Mutating a nanobody against a Bacteroidota toxin

The target is a toxin from Bacteroidota, possibly a single domain of it: MTKDIVQSFLDDFKVKMMILDIVFLNNRVKNAQTLALLEIPVSKQKQIIEELAIENYSEGPIEDTNFVGSPLWVFGKSIKGHELYIKISMGLPNRSTICISFHIAEFPINYPLK

The starting binder and first baseline is a nanobody, numbered sequentially along its chain: QVQLQESGGGLVQSGGSLRLSCAASRNISRINFFGWYRQAPGNQRELVASIFGSSFTEYVDSVKGRFTISRDIAENTVYLQMNSLNPEDTAVYYCKGTIVLRGKAESYWGKGTQVTVSS

Predicted starting complex, target first:
Amino acid sequence: MTKDIVQSFLDDFKVKMMILDIVFLNNRVKNAQTLALLEIPVSKQKQIIEELAIENYSEGPIEDTNFVGSPLWVFGKSIKGHELYIKISMGLPNRSTICISFHIAEFPINYPLK
Amino acid sequence: QVQLQESGGGLVQSGGSLRLSCAASRNISRINFFGWYRQAPGNQRELVASIFGSSFTEYVDSVKGRFTISRDIAENTVYLQMNSLNPEDTAVYYCKGTIVLRGKAESYWGKGTQVTVSS
């Protein structure tokens, strides 16, 4: 996976997010537990997504096993001393982007472009 | 400021094809989003096809496989190729361009072009 491909995805994702917003699946158990533990409000979640860079890239595109409409992309980012596992997707046409996973990583995240 | 002008609409028989053009007053490589929208009488304007950034395209289900959005930087124009048209495609078609700067999106609309598909 090259830096150009990941940068292009992030640019396109952020454009779509800015126009059609992002939905966070915060009722998923790991996500809810992370938000409660780290006291992260929803407005901060969007800011964290906006700050993702190629250095945060871990994996993707991968098959849409969550049936959200587009391939899945995985990133990692340190927040309040914890490494967060972040999984996002472009979603469905003319619908919001989606953040499926937003939780403390259970295993060290690999950063192939760092 | 971006000005957008659509052309290429008209009357076509069911099963026919049309190619819509959207000419931009500014270099289209600097515009982050282009979308083709349509509005039939009594309905809200709805997305038909879009291109985000350089190459990410999306289509609504009703046009997927029949319509193609594309850009021609040399002609400074965005196109919508419409094949296998049916009467349900009848609408005014609008081009939208969006620039994202400093976390803010500013959108510009063309004036529209009529597409009428007869049975």

All structures here are computer models of binder and target together, and every binding outcome is predicted from them rather than measured.

1. F33V/F52E/T98M changes one residue in each binding loop, or CDR. The binder's F33 and T98 rest on target I19, and F52 lies against target K16. If we introduce these mutations, we see far looser predicted binding. The model cannot place the mutant reliably, so its contacts are unknown. Losing two aromatic rings may remove too much nonpolar surface.

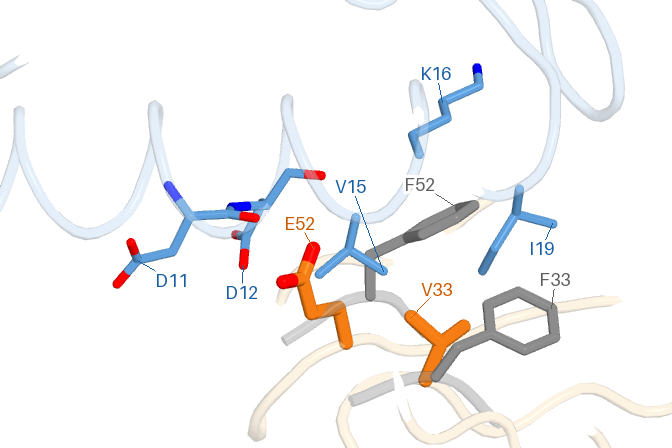
F52E and F33V are overlaid on the baseline pose near target V15, K16 and I19, with old side chains gray, new ones orange and target residues blue. Here and below, any dashes link polar atoms that lie close in one sampled model; some don't hold up in repeat predictions, and the text doesn't count them.

2. F56G removes a CDR2 ring that lies against target D12 and M90. Predicted affinity falls sharply relative to the baseline, and no dependable pose emerges. This lone mutation shows that the position matters, probably because glycine both leaves those residues uncovered and loosens the loop.

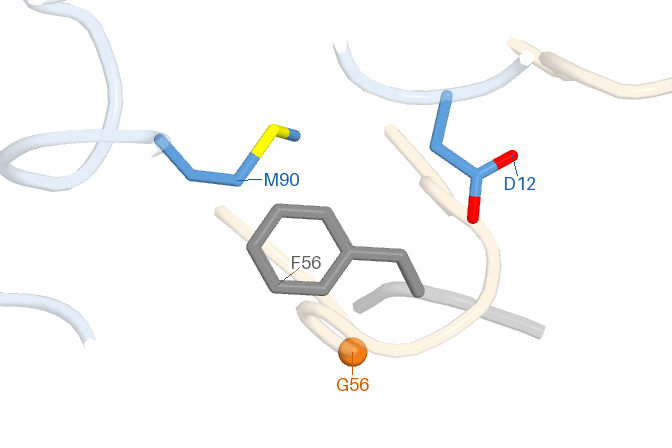
F56G is shown with target D12 and M90.

3. F52I/F56I/E58N alters three CDR2 residues: F52 touches target K16, F56 covers target D12 and M90, and E58 forms a salt bridge with K16 while touching target P93. Modelled binding comes out much weaker than the baseline's, with the pose uncertain. Isoleucine is still hydrophobic but lacks a flat face, and asparagine has no charge, so either shape or electrostatics could be responsible.

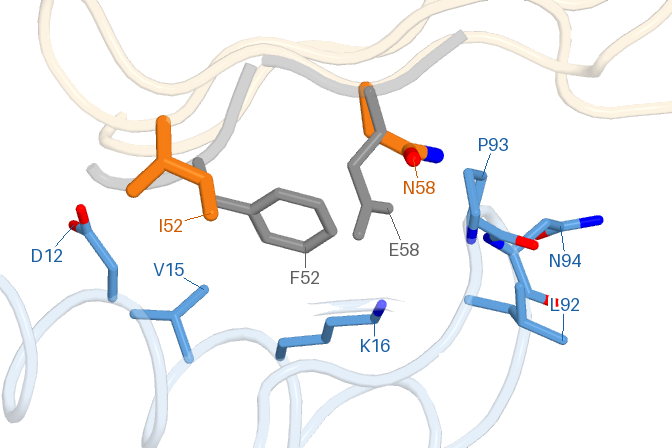
E58N and F52I are overlaid on the baseline pose near target K16, P93 and N94.

4. S29F/G103K changes a CDR1 serine with no stable target contact and a CDR3 glycine that only grazes target M18. In this mutant, the predicted interaction is greatly strengthened, and it becomes the baseline. K103 lies along M18 and forms a salt bridge with target E50, while F29 still has no lasting contact. Elsewhere, binder F52 reaches target L20, and S55 and the F56 backbone hydrogen-bond to target D12. The gain may reflect better seating overall, and neither mutation can claim it alone.

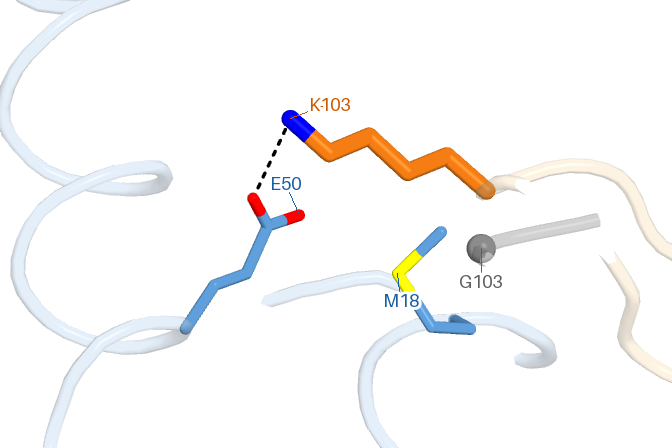
G103K is shown with target M18 and E50.

5. S54P/F56S/T98V replaces two residues whose backbones hydrogen-bond to target D12, along with the threonine on target I19. Binder F56 also covers target D12 and M90. With these mutations, binding would probably be severely compromised. No reliable pose is found, but proline cannot donate a backbone hydrogen bond, and serine is likely too small to replace the ring.

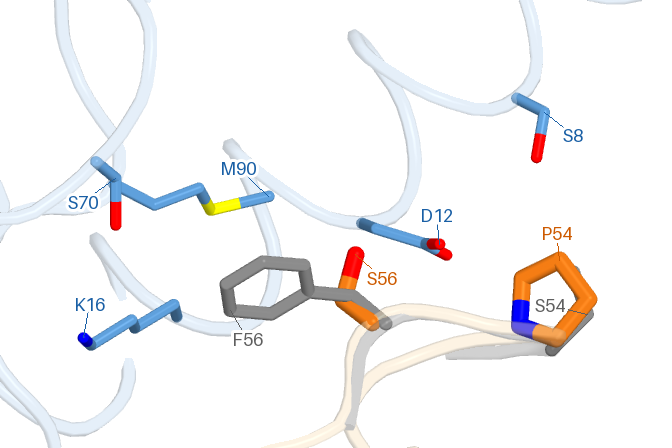
F56S and S54P are overlaid on the baseline pose near target S8, D12 and M90.

6. F56Y adds a hydroxyl to the ring lying on target D12 and M90. If we introduce it, we see tighter predicted binding, and Y56 joins the baseline. Tyrosine keeps the same packing and the backbone hydrogen bond to D12, so the contacts do not explain the gain. A more polar ring may simply suit this partly charged patch.

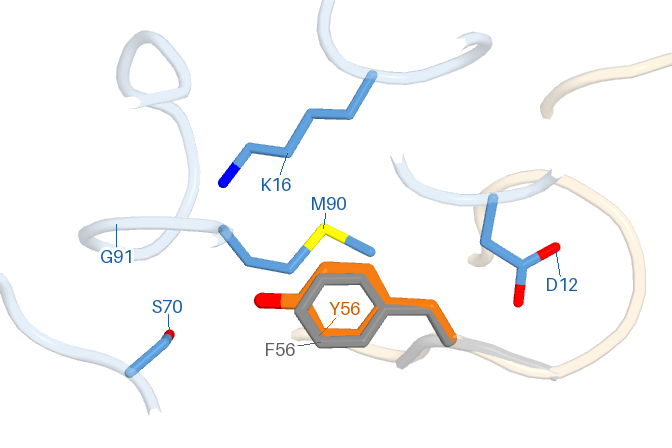
F56Y is shown with target D12, S70 and M90.

7. G53R/S54Q/E58Y changes a glycine that brushes target D12 and V15, a serine whose backbone bonds to D12, and the glutamate paired with target K16. E58 also touches target P93 and hydrogen-bonds to the backbone of target N94. Computed affinity drops far below the baseline's, and the pose is unresolved. Tyrosine cannot preserve the salt bridge, and arginine may crowd the space that glycine leaves.

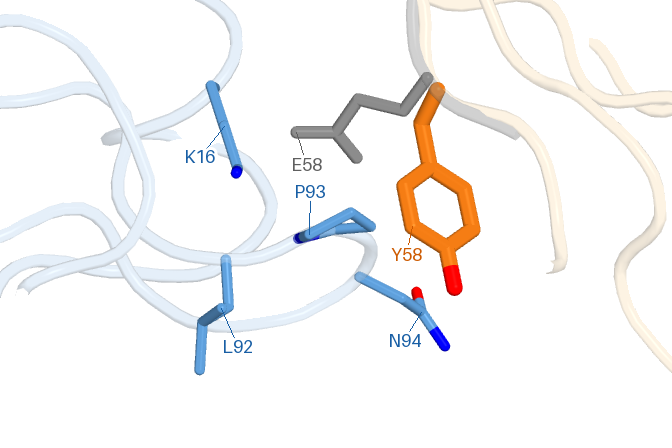
E58Y is overlaid on the baseline pose near target K16, P93 and N94.

8. G53V/Y56M enlarges the same glycine beside target D12 and V15 and replaces the ring on target D12 and M90. Predicted binding comes out much weaker than the baseline's. V53 touches target D11 and bonds to D12 through its backbone, but M56 keeps only M90. Binder F52 and S54 gain contacts with D12, and V100 with V15, while F52 loses target L20 and S55 loses hydrogen bonds to target S8 and D12. CDR2 appears to settle into a less favorable arrangement.

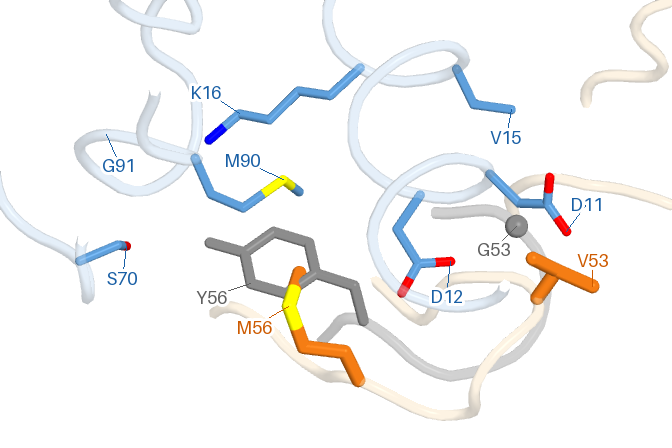
Y56M and G53V are shown with target D11, D12, V15 and M90.

9. Y56F/E58M/K103G restores the original residues at 56, on target D12 and M90, and at 103, where lysine meets target M18 and E50. It also replaces the partner of target K16. The modelled interaction is greatly weakened, and no trustworthy pose remains. The starting binder docks with both F56 and G103, so suspicion falls on E58M, which cannot form a salt bridge.

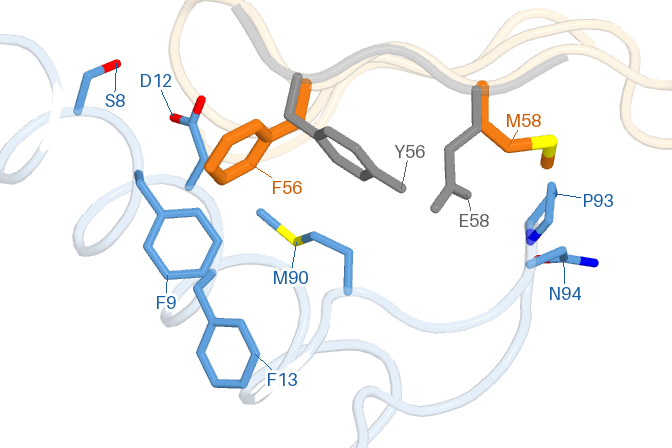
Y56F and E58M are overlaid on the baseline pose near target D12, M90, P93 and N94.

10. N32S/S54K/Y56I changes the CDR1 asparagine on target V15, the serine bonded to target D12, and the tyrosine over D12 and target M90. Binding would probably be badly compromised, and the model settles on no clear pose. As in mutant 3, a branched isoleucine may be a poor substitute for the ring, though the other mutations could contribute.

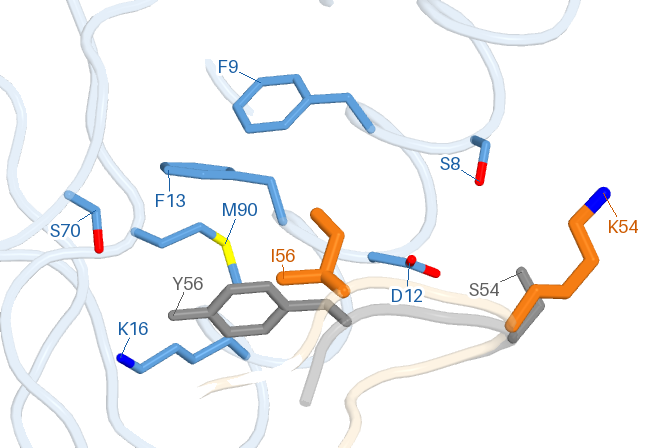
Y56I and S54K are shown with target S8, D12 and M90.

11. F33Y/S54R/V100I alters the ring on target I19, the serine whose backbone bonds to target D12, and the valine on target M18 and I19. If we introduce these mutations, we see tighter predicted binding, and all three enter the baseline. R54 keeps the backbone bond, touches target S8 and forms salt bridges with target D4 and D11. Y33 stays on I19 and I100 adds target V15, although binder S55 loses its hydrogen bond to S8. Both charge pairing and fuller nonpolar packing plausibly help, but their shares cannot be separated.

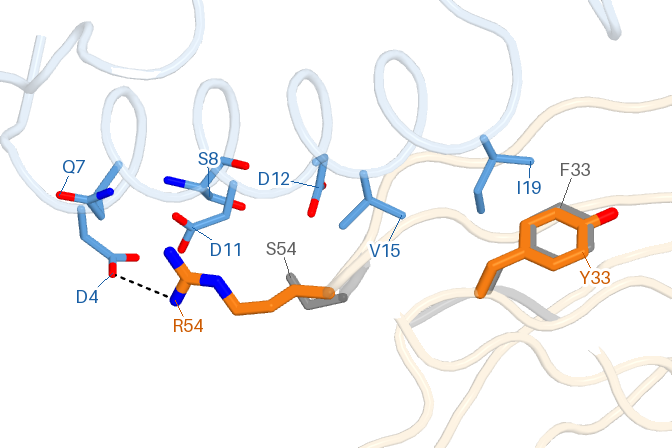
S54R and F33Y are shown with target D4, S8, D11, D12 and I19.

12. K103G removes the lysine that lies on target M18 and pairs with target E50. Predicted affinity is maintained relative to the baseline, which keeps K103. Glycine loses the salt bridge and hardly reaches M18, so these contacts seem dispensable here, perhaps because an exposed charge pair gains little over contact with water. This cautions against crediting that bridge for the gain in mutant 4.

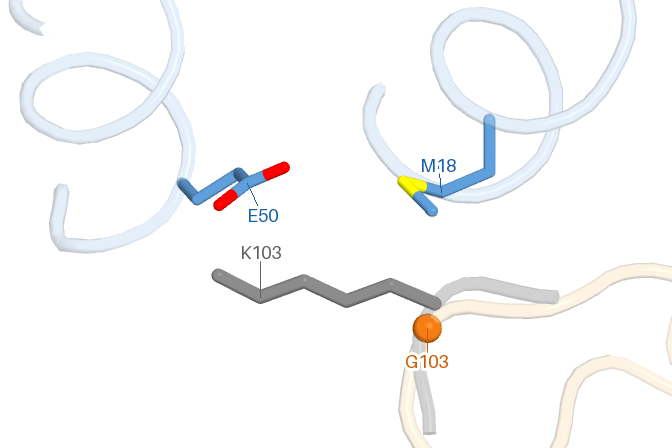
K103G is shown with target M18 and E50.

13. R30I/F52Y changes a CDR1 arginine with no persistent target contact and the ring on target V15, K16 and L20. Computed binding comes out about equal to that of the baseline, which is retained. I30 makes no stable contact either. Y52 holds V15 and K16 but loses L20, while binder Y56 gains a hydrogen bond to target S70. These small changes may offset one another.

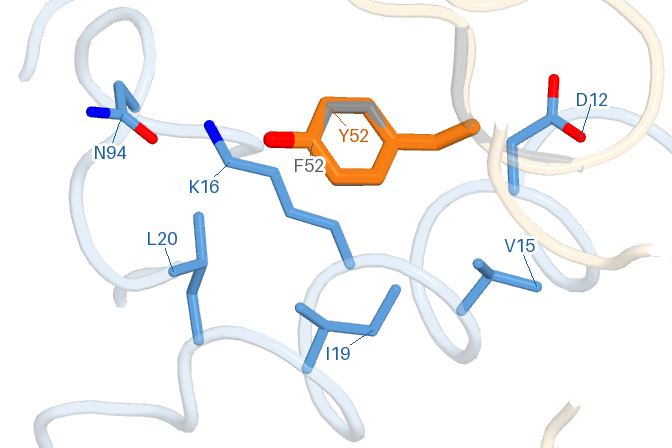
F52Y is shown with target V15, K16 and L20.

14. T98M lengthens a CDR3 side chain resting on target I19. The predicted interaction is preserved, and the baseline keeps T98. Methionine also rests on I19, and binder F52 now touches it too, so I19 may already be adequately covered. The loss in mutant 1 therefore more likely arose at position 33 or 52.

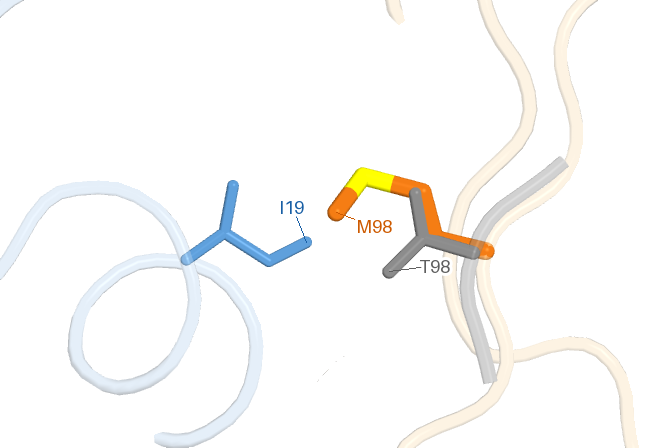
T98M is shown with target I19.

15. F52Y/Y56R/K103R changes the ring on target V15, K16 and L20, the ring on target D12 and M90, and the lysine at target M18 and E50. Binding would probably be heavily compromised. Y52 trades L20 for D12 and M90, and R103 keeps only the E50 bridge. R56 still touches D12 and M90 but loses the backbone hydrogen bond. Since changes at 52 and 103 are tolerated in mutants 13 and 12, Y56R is the likeliest cause.

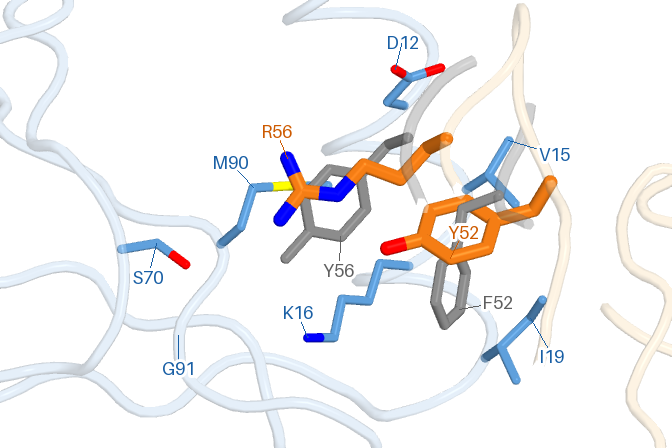
F52Y and Y56R are shown with target D12, V15, K16 and M90.

16. R54L/Y56R/K103T replaces the arginine paired with target D4 and D11, the tyrosine on target D12 and M90, and the lysine at target M18 and E50. If we introduce these mutations, we see far looser predicted binding. L54 and T103 lose their salt bridges and only skim D12 and M18, respectively. R56 hydrogen-bonds to target S70 but sits near target K16, which probably repels it. Binder F52 loses target L20, and the backbone bonds from 54, 55 and 56 to D12 disappear, suggesting that CDR2 is unseated.

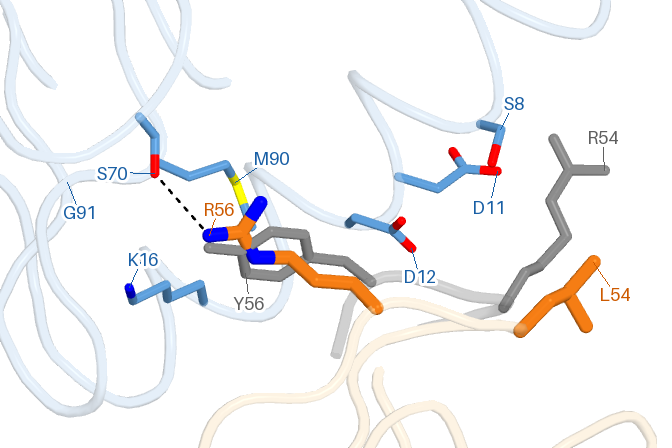
Y56R and R54L are shown with target D11, D12, K16, S70 and M90.

17. F52K/Y56L replaces both CDR2 rings, one on target V15, K16 and L20 and the other on target D12 and M90. Predicted affinity decreases steeply from the baseline, leaving no credible pose. Lysine would bring a like charge toward K16, and leucine may lack the broad face that position 56 seems to need.

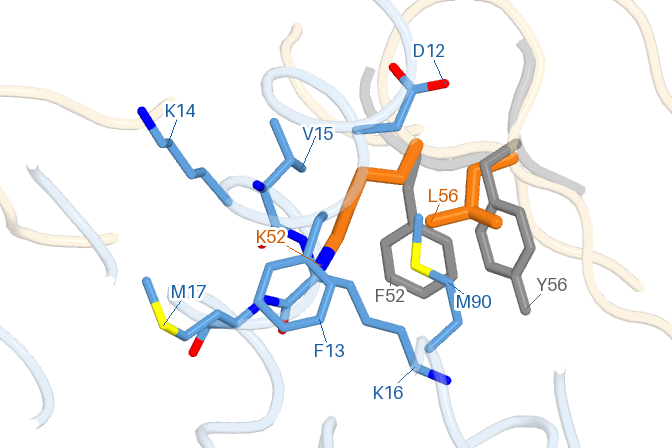
F52K and Y56L are overlaid on the baseline pose near target D12, V15, K16 and M90.

18. N32F puts a large ring in place of the asparagine touching target V15. Modelled binding comes out weaker than the baseline's, so N32 stays. F32 still touches V15, but binder I100 no longer does, suggesting that the ring displaces a useful neighbor.

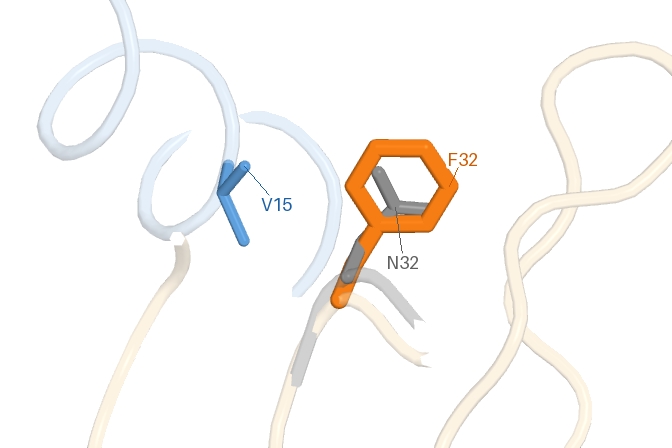
N32F is shown with target V15.

The best design is mutant 11, carrying S29F/F33Y/S54R/F56Y/V100I/G103K. It has a confidently modelled interface and is predicted to bind far better than the starting nanobody.

Its sequence is: QVQLQESGGGLVQSGGSLRLSCAASRNIFRINYFGWYRQAPGNQRELVASIFGRSYTEYVDSVKGRFTISRDIAENTVYLQMNSLNPEDTAVYYCKGTIILRKKAESYWGKGTQVTVSS

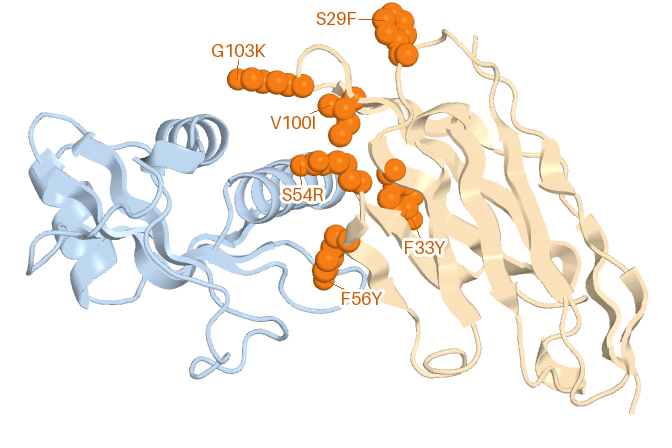
The final complex shows the target in pale blue and the binder in pale orange, with side chains that differ from the start as orange spheres.

For this target, the predictions favor an interface anchored by CDR2. Binder position 56 needs an aromatic ring over target D12 and M90, preferably tyrosine, and position 52 suits phenylalanine or tyrosine against target V15 and K16. The backbones at 54 to 56 should keep their hydrogen bonds to D12. Arginine at 54 complements target D4 and D11, and glutamate at 58 complements K16, although neither is tested alone.

On the nonpolar patch of target V15, M18 and I19, the predictions favor a binder with a ring at 33, isoleucine at 100 and a modest side chain such as asparagine at 32. Framework L47 adds a contact with target N94. Position 98 accepts threonine or methionine, and lysine at 103 appears optional.

The clearest things to avoid are losing the ring at 56 and adding one at 32. Replacing E58, enlarging G53 and putting a charge at 52 also accompany large predicted losses, but only in combination with other mutations.